The target was Rmet_0111, a UPF0225 protein from Cupriavidus metallidurans. Its site combined a proline-rich loop with a neighbouring, largely hydrophobic strand surface.

Target sequence: MTNKGRAGTGPAPCPCGNGAYDTCCGRFHRGEASPPTAEALMRSRYSAYVLGDVSWLRQTWHASTCPPDLSADPGTNWLGLTVKSHAQQDATHATVEFVARYKVGGRAHRLHELSRFVFESREPGEASRWLYVDGDLREPA

Starting antibody Fv: VH: QVQLVQSGAEVKKPGASVKVSCKASGYNFTVRKIHWVRQAPGQGLEWMGYINPKLLTEKYNEKFKGKATMTSDTSASTAYMELSSLRSDDTAVYYCARSSQKSAAFAYWGQGTTVTVSS VL: DIVMTQSPSTLSASVGDRVTITCKASQSVKNNLAWYQQKPGKAPKLLISDASTLQSGVPSRFSGSGSGTEFTLTISSLQPDDFATYFCQQYLETPLTFGQGTKLEIK

The predicted pose of the binder on its target:
Amino acid sequence: MTNKGRAGTGPAPCPCGNGAYDTCCGRFHRGEASPPTAEALMRSRYSAYVLGDVSWLRQTWHASTCPPDLSADPGTNWLGLTVKSHAQQDATHATVEFVARYKVGGRAHRLHELSRFVFESREPGEASRWLYVDGDLREPA
Amino acid sequence: QVQLVQSGAEVKKPGASVKVSCKASGYNFTVRKIHWVRQAPGQGLEWMGYINPKLLTEKYNEKFKGKATMTSDTSASTAYMELSSLRSDDTAVYYCARSSQKSAAFAYWGQGTTVTVSS
Amino acid sequence: DIVMTQSPSTLSASVGDRVTITCKASQSVKNNLAWYQQKPGKAPKLLISDASTLQSGVPSRFSGSGSGTEFTLTISSLQPDDFATYFCQQYLETPLTFGQGTKLEIK
Repeated sequence: MTNKGRAGTGPAPCPCGNGAYDTCCGRFHRGEASPPTAEALMRSRYSAYVLGDVSWLRQTWHASTCPPDLSADPGTNWLGLTVKSHAQQDATHATVEFVARYKVGGRAHRLHELSRFVFESREPGEASRWLYVDGDLREPA
Repeated sequence: QVQLVQSGAEVKKPGASVKVSCKASGYNFTVRKIHWVRQAPGQGLEWMGYINPKLLTEKYNEKFKGKATMTSDTSASTAYMELSSLRSDDTAVYYCARSSQKSAAFAYWGQGTTVTVSS
Repeated sequence: DIVMTQSPSTLSASVGDRVTITCKASQSVKNNLAWYQQKPGKAPKLLISDASTLQSGVPSRFSGSGSGTEFTLTISSLQPDDFATYFCQQYLETPLTFGQGTKLEIK
């Protein structure tokens, strides 16, 4: 069974807001490149939430903090991403502050997080990559 | 040192509602779902659903849609499950549970909250 | 929904016996299978995750095996503390489902 009905007049926009999906987060999701910064990784993870790509979320999550019951949530309507700041503390540590807006059952929500990232191998023998660790939730301004 | 501590036993009449709490400690409350499991007297375990405290999203077992409402309060590190329009067959022990660090199996359980519905 | 069926429903055994409890899934759950022990008035306690991974603090006389649709919990030498009800549970997909339980009683 083929899945038709998503034809557009141009390249699909990237959910993260940075141009076309295929040349933005899609490159990372397809394994054609690794996110070069924590911000690029964070944007690709937001896009994965929008697209229900649980595999990308799991493989980019630090093993010490990755929830084992991670699942897609198709009831969520994502409305947009704003990156507030990106700071790299050293060669292997960075933070990204962002706001993601979404609706669940018609209720609006705002996820404001200061997220922590590390650059390391996920498994012995693998190349280092940026991995999401955890973050601090911020109260609405 | 992860703990889930539930609110105390409740006795209710048919038609009432009840709200069970599950206070979490020993970890960052927002990084794991809180699941709810019911056990009727002398019966097995039934998964009811979960709340994701980070996104405030829920998933319900279809059997409990409209009966159960799952919420959370991040500032209190507490998950809630409300049961509405109680009937005698809602009499059960209700557990909250959380996954282990490495597996989706439930490594952490609340002590259970007995809800008794009788006229 | 994935139906989990345990056998036997009740098992009588003596201290020192080797016992086996079987759990059958209506479709493959791969290795997404847990075993719990429950004593009266208490919450379930996780014994085994991922079909065969023994949880920290669980005695080594407990072991799990199987994959796909058929799983086994084995207690190699029963101790007095082991008389309880045992449940299997799949977590491959929602709704998460439990077996009906196996009550292990002293003979």

Every structure and every gain or loss here came from computation, with no experimental check. H: and L: mark the antibody's heavy and light chains, each numbered sequentially; target residues carry no prefix.

At the start, H:Lys33, H:His35 and H:Ala104 gathered around Asp69 in the loop, while CDR-H2 reached across the strands.

## Design 1

H:Ser100Val with H:Ser103Met gave a large predicted loss against the start. Both CDR-H3 serines had only grazed Pro68. The larger side chains may have crowded the loop, but the complex could not be modelled reliably, so contacts offered no explanation.

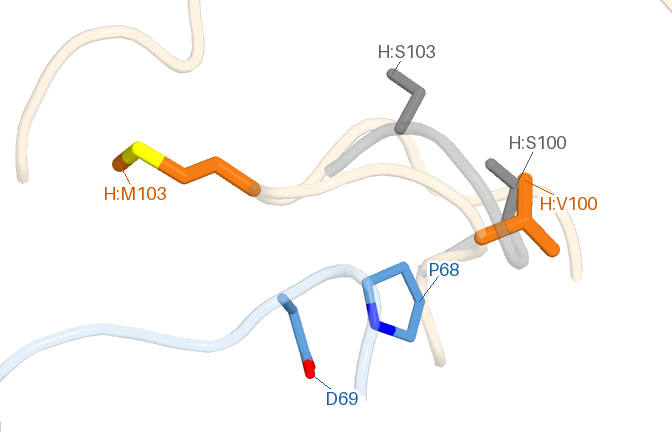
H:Ser100Val and H:Ser103Met near Pro68 and Asp69, with the old binder overlaid on the new pose (old side chains gray, new orange, target residues blue). Dashes in these pictures mark polar contacts in a single prediction; the description keeps to bonds found in a majority of the models.

## Design 2

H:Lys54Arg plus H:Ser103Asn underperformed the start in silico. Arginine kept the salt bridge to Glu113 and added a hydrogen bond to Tyr49, but approached the like-charged Arg45, and H:Leu55 lost its packing against Trp78. Either could have hurt. Position 103 still just brushed Pro68.

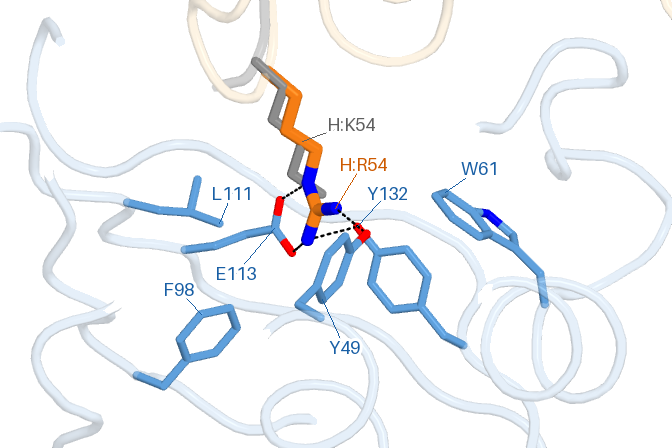
H:Lys54Arg among Tyr49, Leu111, Glu113 and Tyr132.

## Design 3

In CDR-H1, H:Asn28Trp and H:Arg32Val were predicted to impair binding. Tryptophan found little to touch, and valine gave up arginine's hydrogen bond to the Thr65 backbone and its packing against Pro67 and Pro68. The H:His35 bond to Asp69 also vanished, suggesting a looser hold on the loop. The start remained the incumbent.

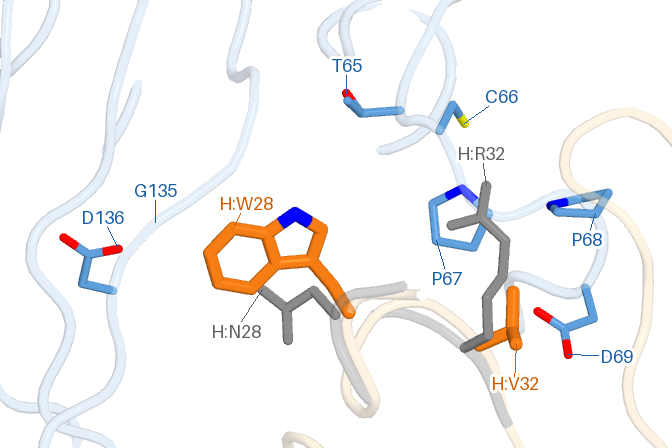
H:Asn28Trp and H:Arg32Val with Thr65 through Asp69, Gly135 and Asp136.

## Design 4

H:Lys54Tyr with H:Glu58Ala brought a slight predicted gain and became the incumbent. Tyrosine lay against Leu111 and Glu113, replacing lysine's salt bridge to the latter with a hydrogen bond. Alanine dropped the salt bridge to Arg107. Perhaps aromatic packing repaid the lost charge pairs, though neither mutation was tested alone.

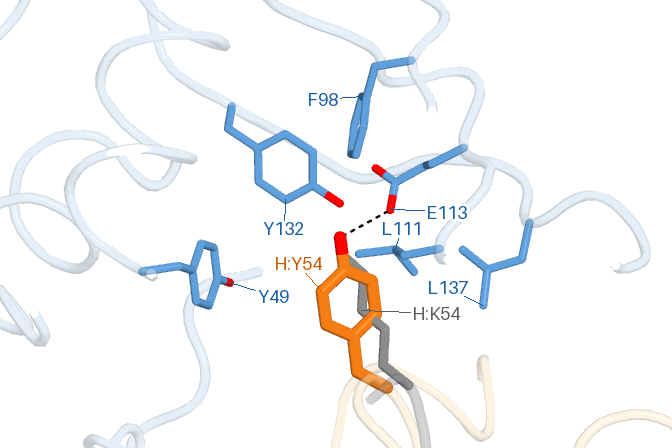
H:Lys54Tyr beside Leu111, Glu113, Tyr132 and Leu137.

## Design 5

Adding H:Ser99Thr and H:Ser103Thr was slightly superior by the score, and both were carried forward. With its extra methyl group, H:Thr99 rested against Asp69, which serine had hardly reached. Position 103 stayed at the fringe of Pro68.

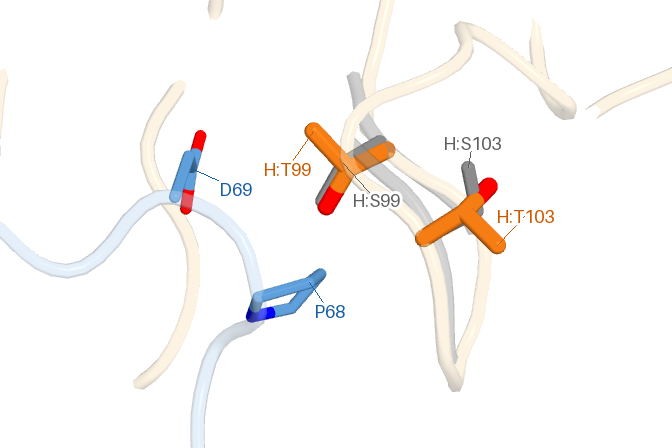
H:Ser99Thr and H:Ser103Thr facing Pro68 and Asp69.

## Design 6

The reversal H:Thr103Ser probably underperformed in silico, so threonine stayed. Both residues merely skimmed Pro68, and H:Arg32 even regained packing there. Threonine may therefore have contributed to the previous step, but the contacts did not show how.

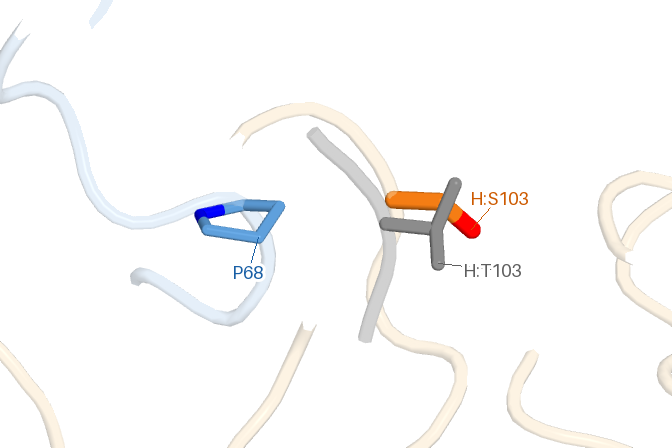
H:Thr103Ser next to Pro68.

## Design 7

H:Arg32Val, now alone, was predicted to impair binding greatly and was dropped. Arginine had reached the Thr65 backbone and Pro67; valine made no lasting contact, and H:Lys33 lost its packing against Asp69. Valine was apparently too short, and new H:Gln101 contacts along the loop did not compensate.

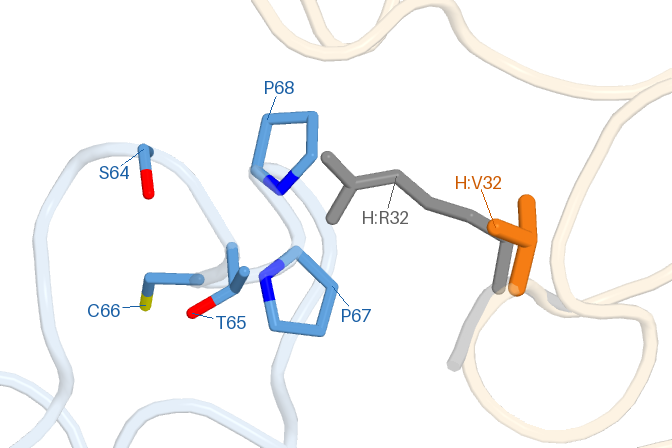
H:Arg32Val alongside Ser64 through Pro68.

## Design 8

H:Leu56Ile and H:Thr57Ile left the prediction essentially unchanged, and the incumbent stood. Position 56 moved from His109 to Pro140 and Ala141. Position 57 kept Val104 but traded its hydrogen bond to Asp73 for packing. These exchanges may simply have balanced.

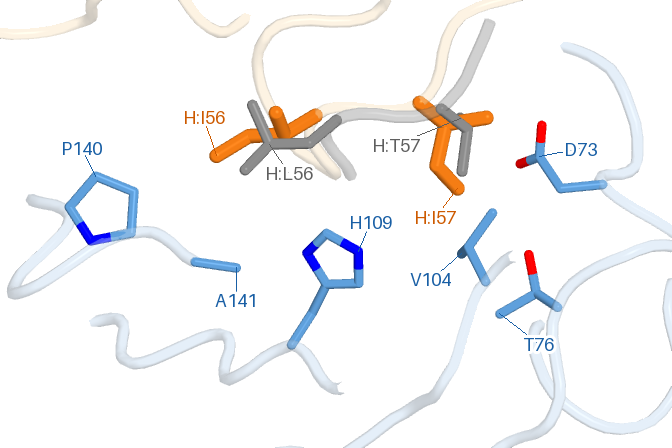
H:Leu56Ile and H:Thr57Ile with Asp73, Val104, His109, Pro140 and Ala141.

## Design 9

H:Thr99Val with L:Leu96Trp outperformed the incumbent in silico and replaced it. Valine, with a methyl in place of threonine's hydroxyl, packed against Pro68 as well as Asp69. In CDR-L3, tryptophan reached Asp69, where leucine had made no stable contact. Together they plausibly enclosed the loop more snugly, though we could not divide the credit.

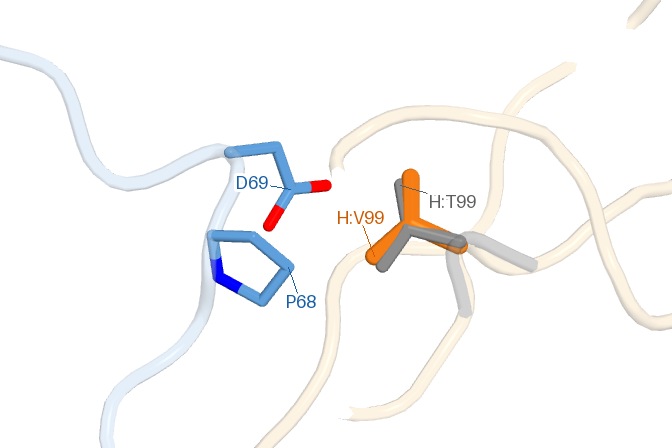
H:Thr99Val beside Pro68 and Asp69.

## Design 10

H:Arg32His plus H:Gln101Asp was about level by the score, and the pair was not kept. Histidine retained packing against Pro67 without the bond to Thr65, while aspartate lost glutamine's bond to the Ser64 backbone. Set beside the valine result, this hinted that reaching Pro67 mattered more than those hydrogen bonds.

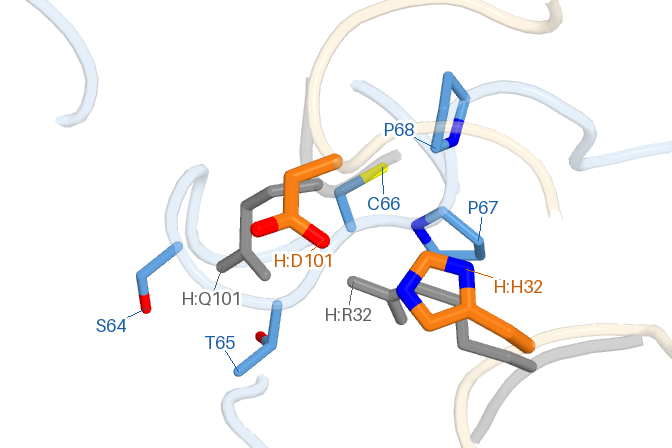
H:Arg32His and H:Gln101Asp along Ser64 through Pro68.

## Design 11

H:Lys33Asn with H:Tyr54Met produced a predicted loss, leaving the incumbent in place. Lysine had hydrogen-bonded to both Ser71 and the Asp69 backbone; the shorter asparagine engaged only Asp69. Methionine kept Leu111 and Leu137 but lost Glu113. H:Arg32 also let go of the loop, so the cost may have been spread over several positions.

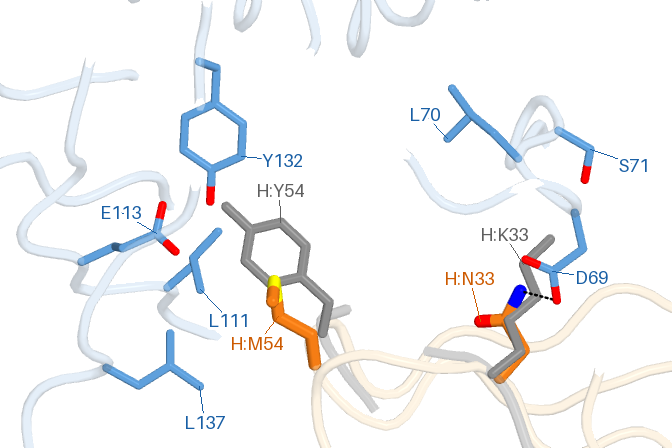
H:Lys33Asn and H:Tyr54Met with Asp69, Ser71, Leu111, Glu113 and Leu137.

## Design 12

H:Leu55Val and H:Ser100Leu proved far inferior by the score and were discarded. Valine preserved leucine's contacts with Trp78 and Tyr102, and position 100 still scarcely met Pro68. H:Tyr54 lost Leu137, but that hardly explained so large a drop. As in design 1, H:Ser100 had been enlarged, which suggested, without isolating it, a need for a small residue there.

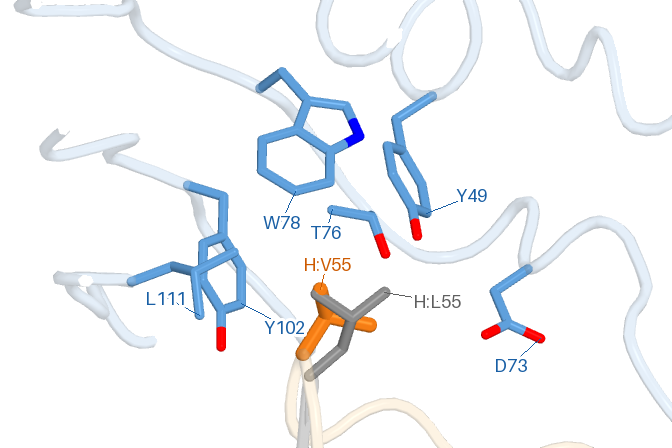
H:Leu55Val near Trp78, Tyr102 and Leu111.

## Design 13

H:Gln101Asp by itself was predicted to improve binding slightly, making it the incumbent. Aspartate gave up the Ser64 bond and only brushed Cys66 and Pro68, but H:Ala104 now packed against Pro68, and H:Lys59 against Pro74. The benefit was possibly indirect, and histidine may have offset it in design 10.

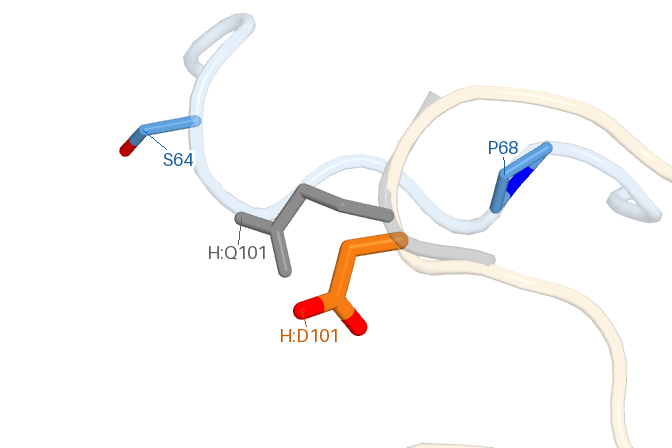
H:Gln101Asp with Ser64 and Pro68.

## Design 14

H:Leu56His made no appreciable difference in silico, so leucine stayed. Either side chain lay against His109. Elsewhere, H:Thr74 gained Glu139 while H:Lys59 lost Pro74, apparently an even trade.

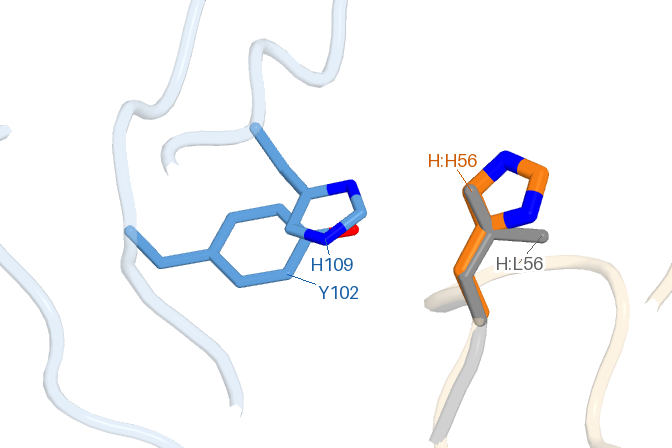
H:Leu56His near Tyr102 and His109.

## The overall picture

Design 13 ranked highest and far outperformed the start in silico. It carried H:Lys54Tyr, H:Glu58Ala, H:Ser99Val, H:Gln101Asp, H:Ser103Thr and L:Leu96Trp.

Its sequence: VH: QVQLVQSGAEVKKPGASVKVSCKASGYNFTVRKIHWVRQAPGQGLEWMGYINPYLLTAKYNEKFKGKATMTSDTSASTAYMELSSLRSDDTAVYYCARVSDKTAAFAYWGQGTTVTVSS VL: DIVMTQSPSTLSASVGDRVTITCKASQSVKNNLAWYQQKPGKAPKLLISDASTLQSGVPSRFSGSGSGTEFTLTISSLQPDDFATYFCQQYLETPWTFGQGTKLEIK

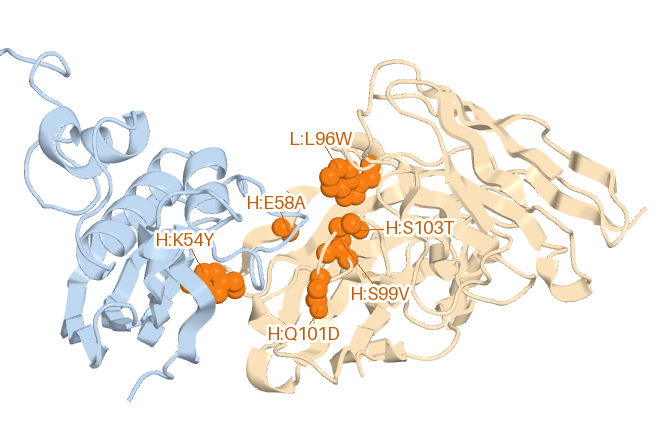
The whole final complex, with the target pale blue, the binder pale orange and side chains that differ from the start as orange spheres.

So what did this target want? Along the loop, the predictions favored polar partners: H:Lys33 and H:His35 at Asp69, and H:Tyr50, H:Asn52 and H:Thr57 around Ser71 and Asp73. They also favored nonpolar packing around Pro68 and Asp69, from compact H:Val99 and H:Ala104, accompanied by L:Trp96. On the strands, they favored H:Tyr54, introduced with H:Ala58, which could both cover Leu111 and Leu137 and hydrogen-bond to Glu113, while hydrophobic H:Leu55 met Trp78 and Tyr102. Heavy-chain positions 56 and 57 tolerated the alternatives tried, with a slight preference for aspartate at 101 and a probable one for threonine at 103.

The clearest thing to avoid was valine at heavy-chain position 32, where the longer arginine and histidine fared better. Less certainly, since those mutations came in pairs, the predictions argued against shortening H:Lys33 or H:Leu55, or replacing H:Ser100 with a bulkier hydrophobic residue.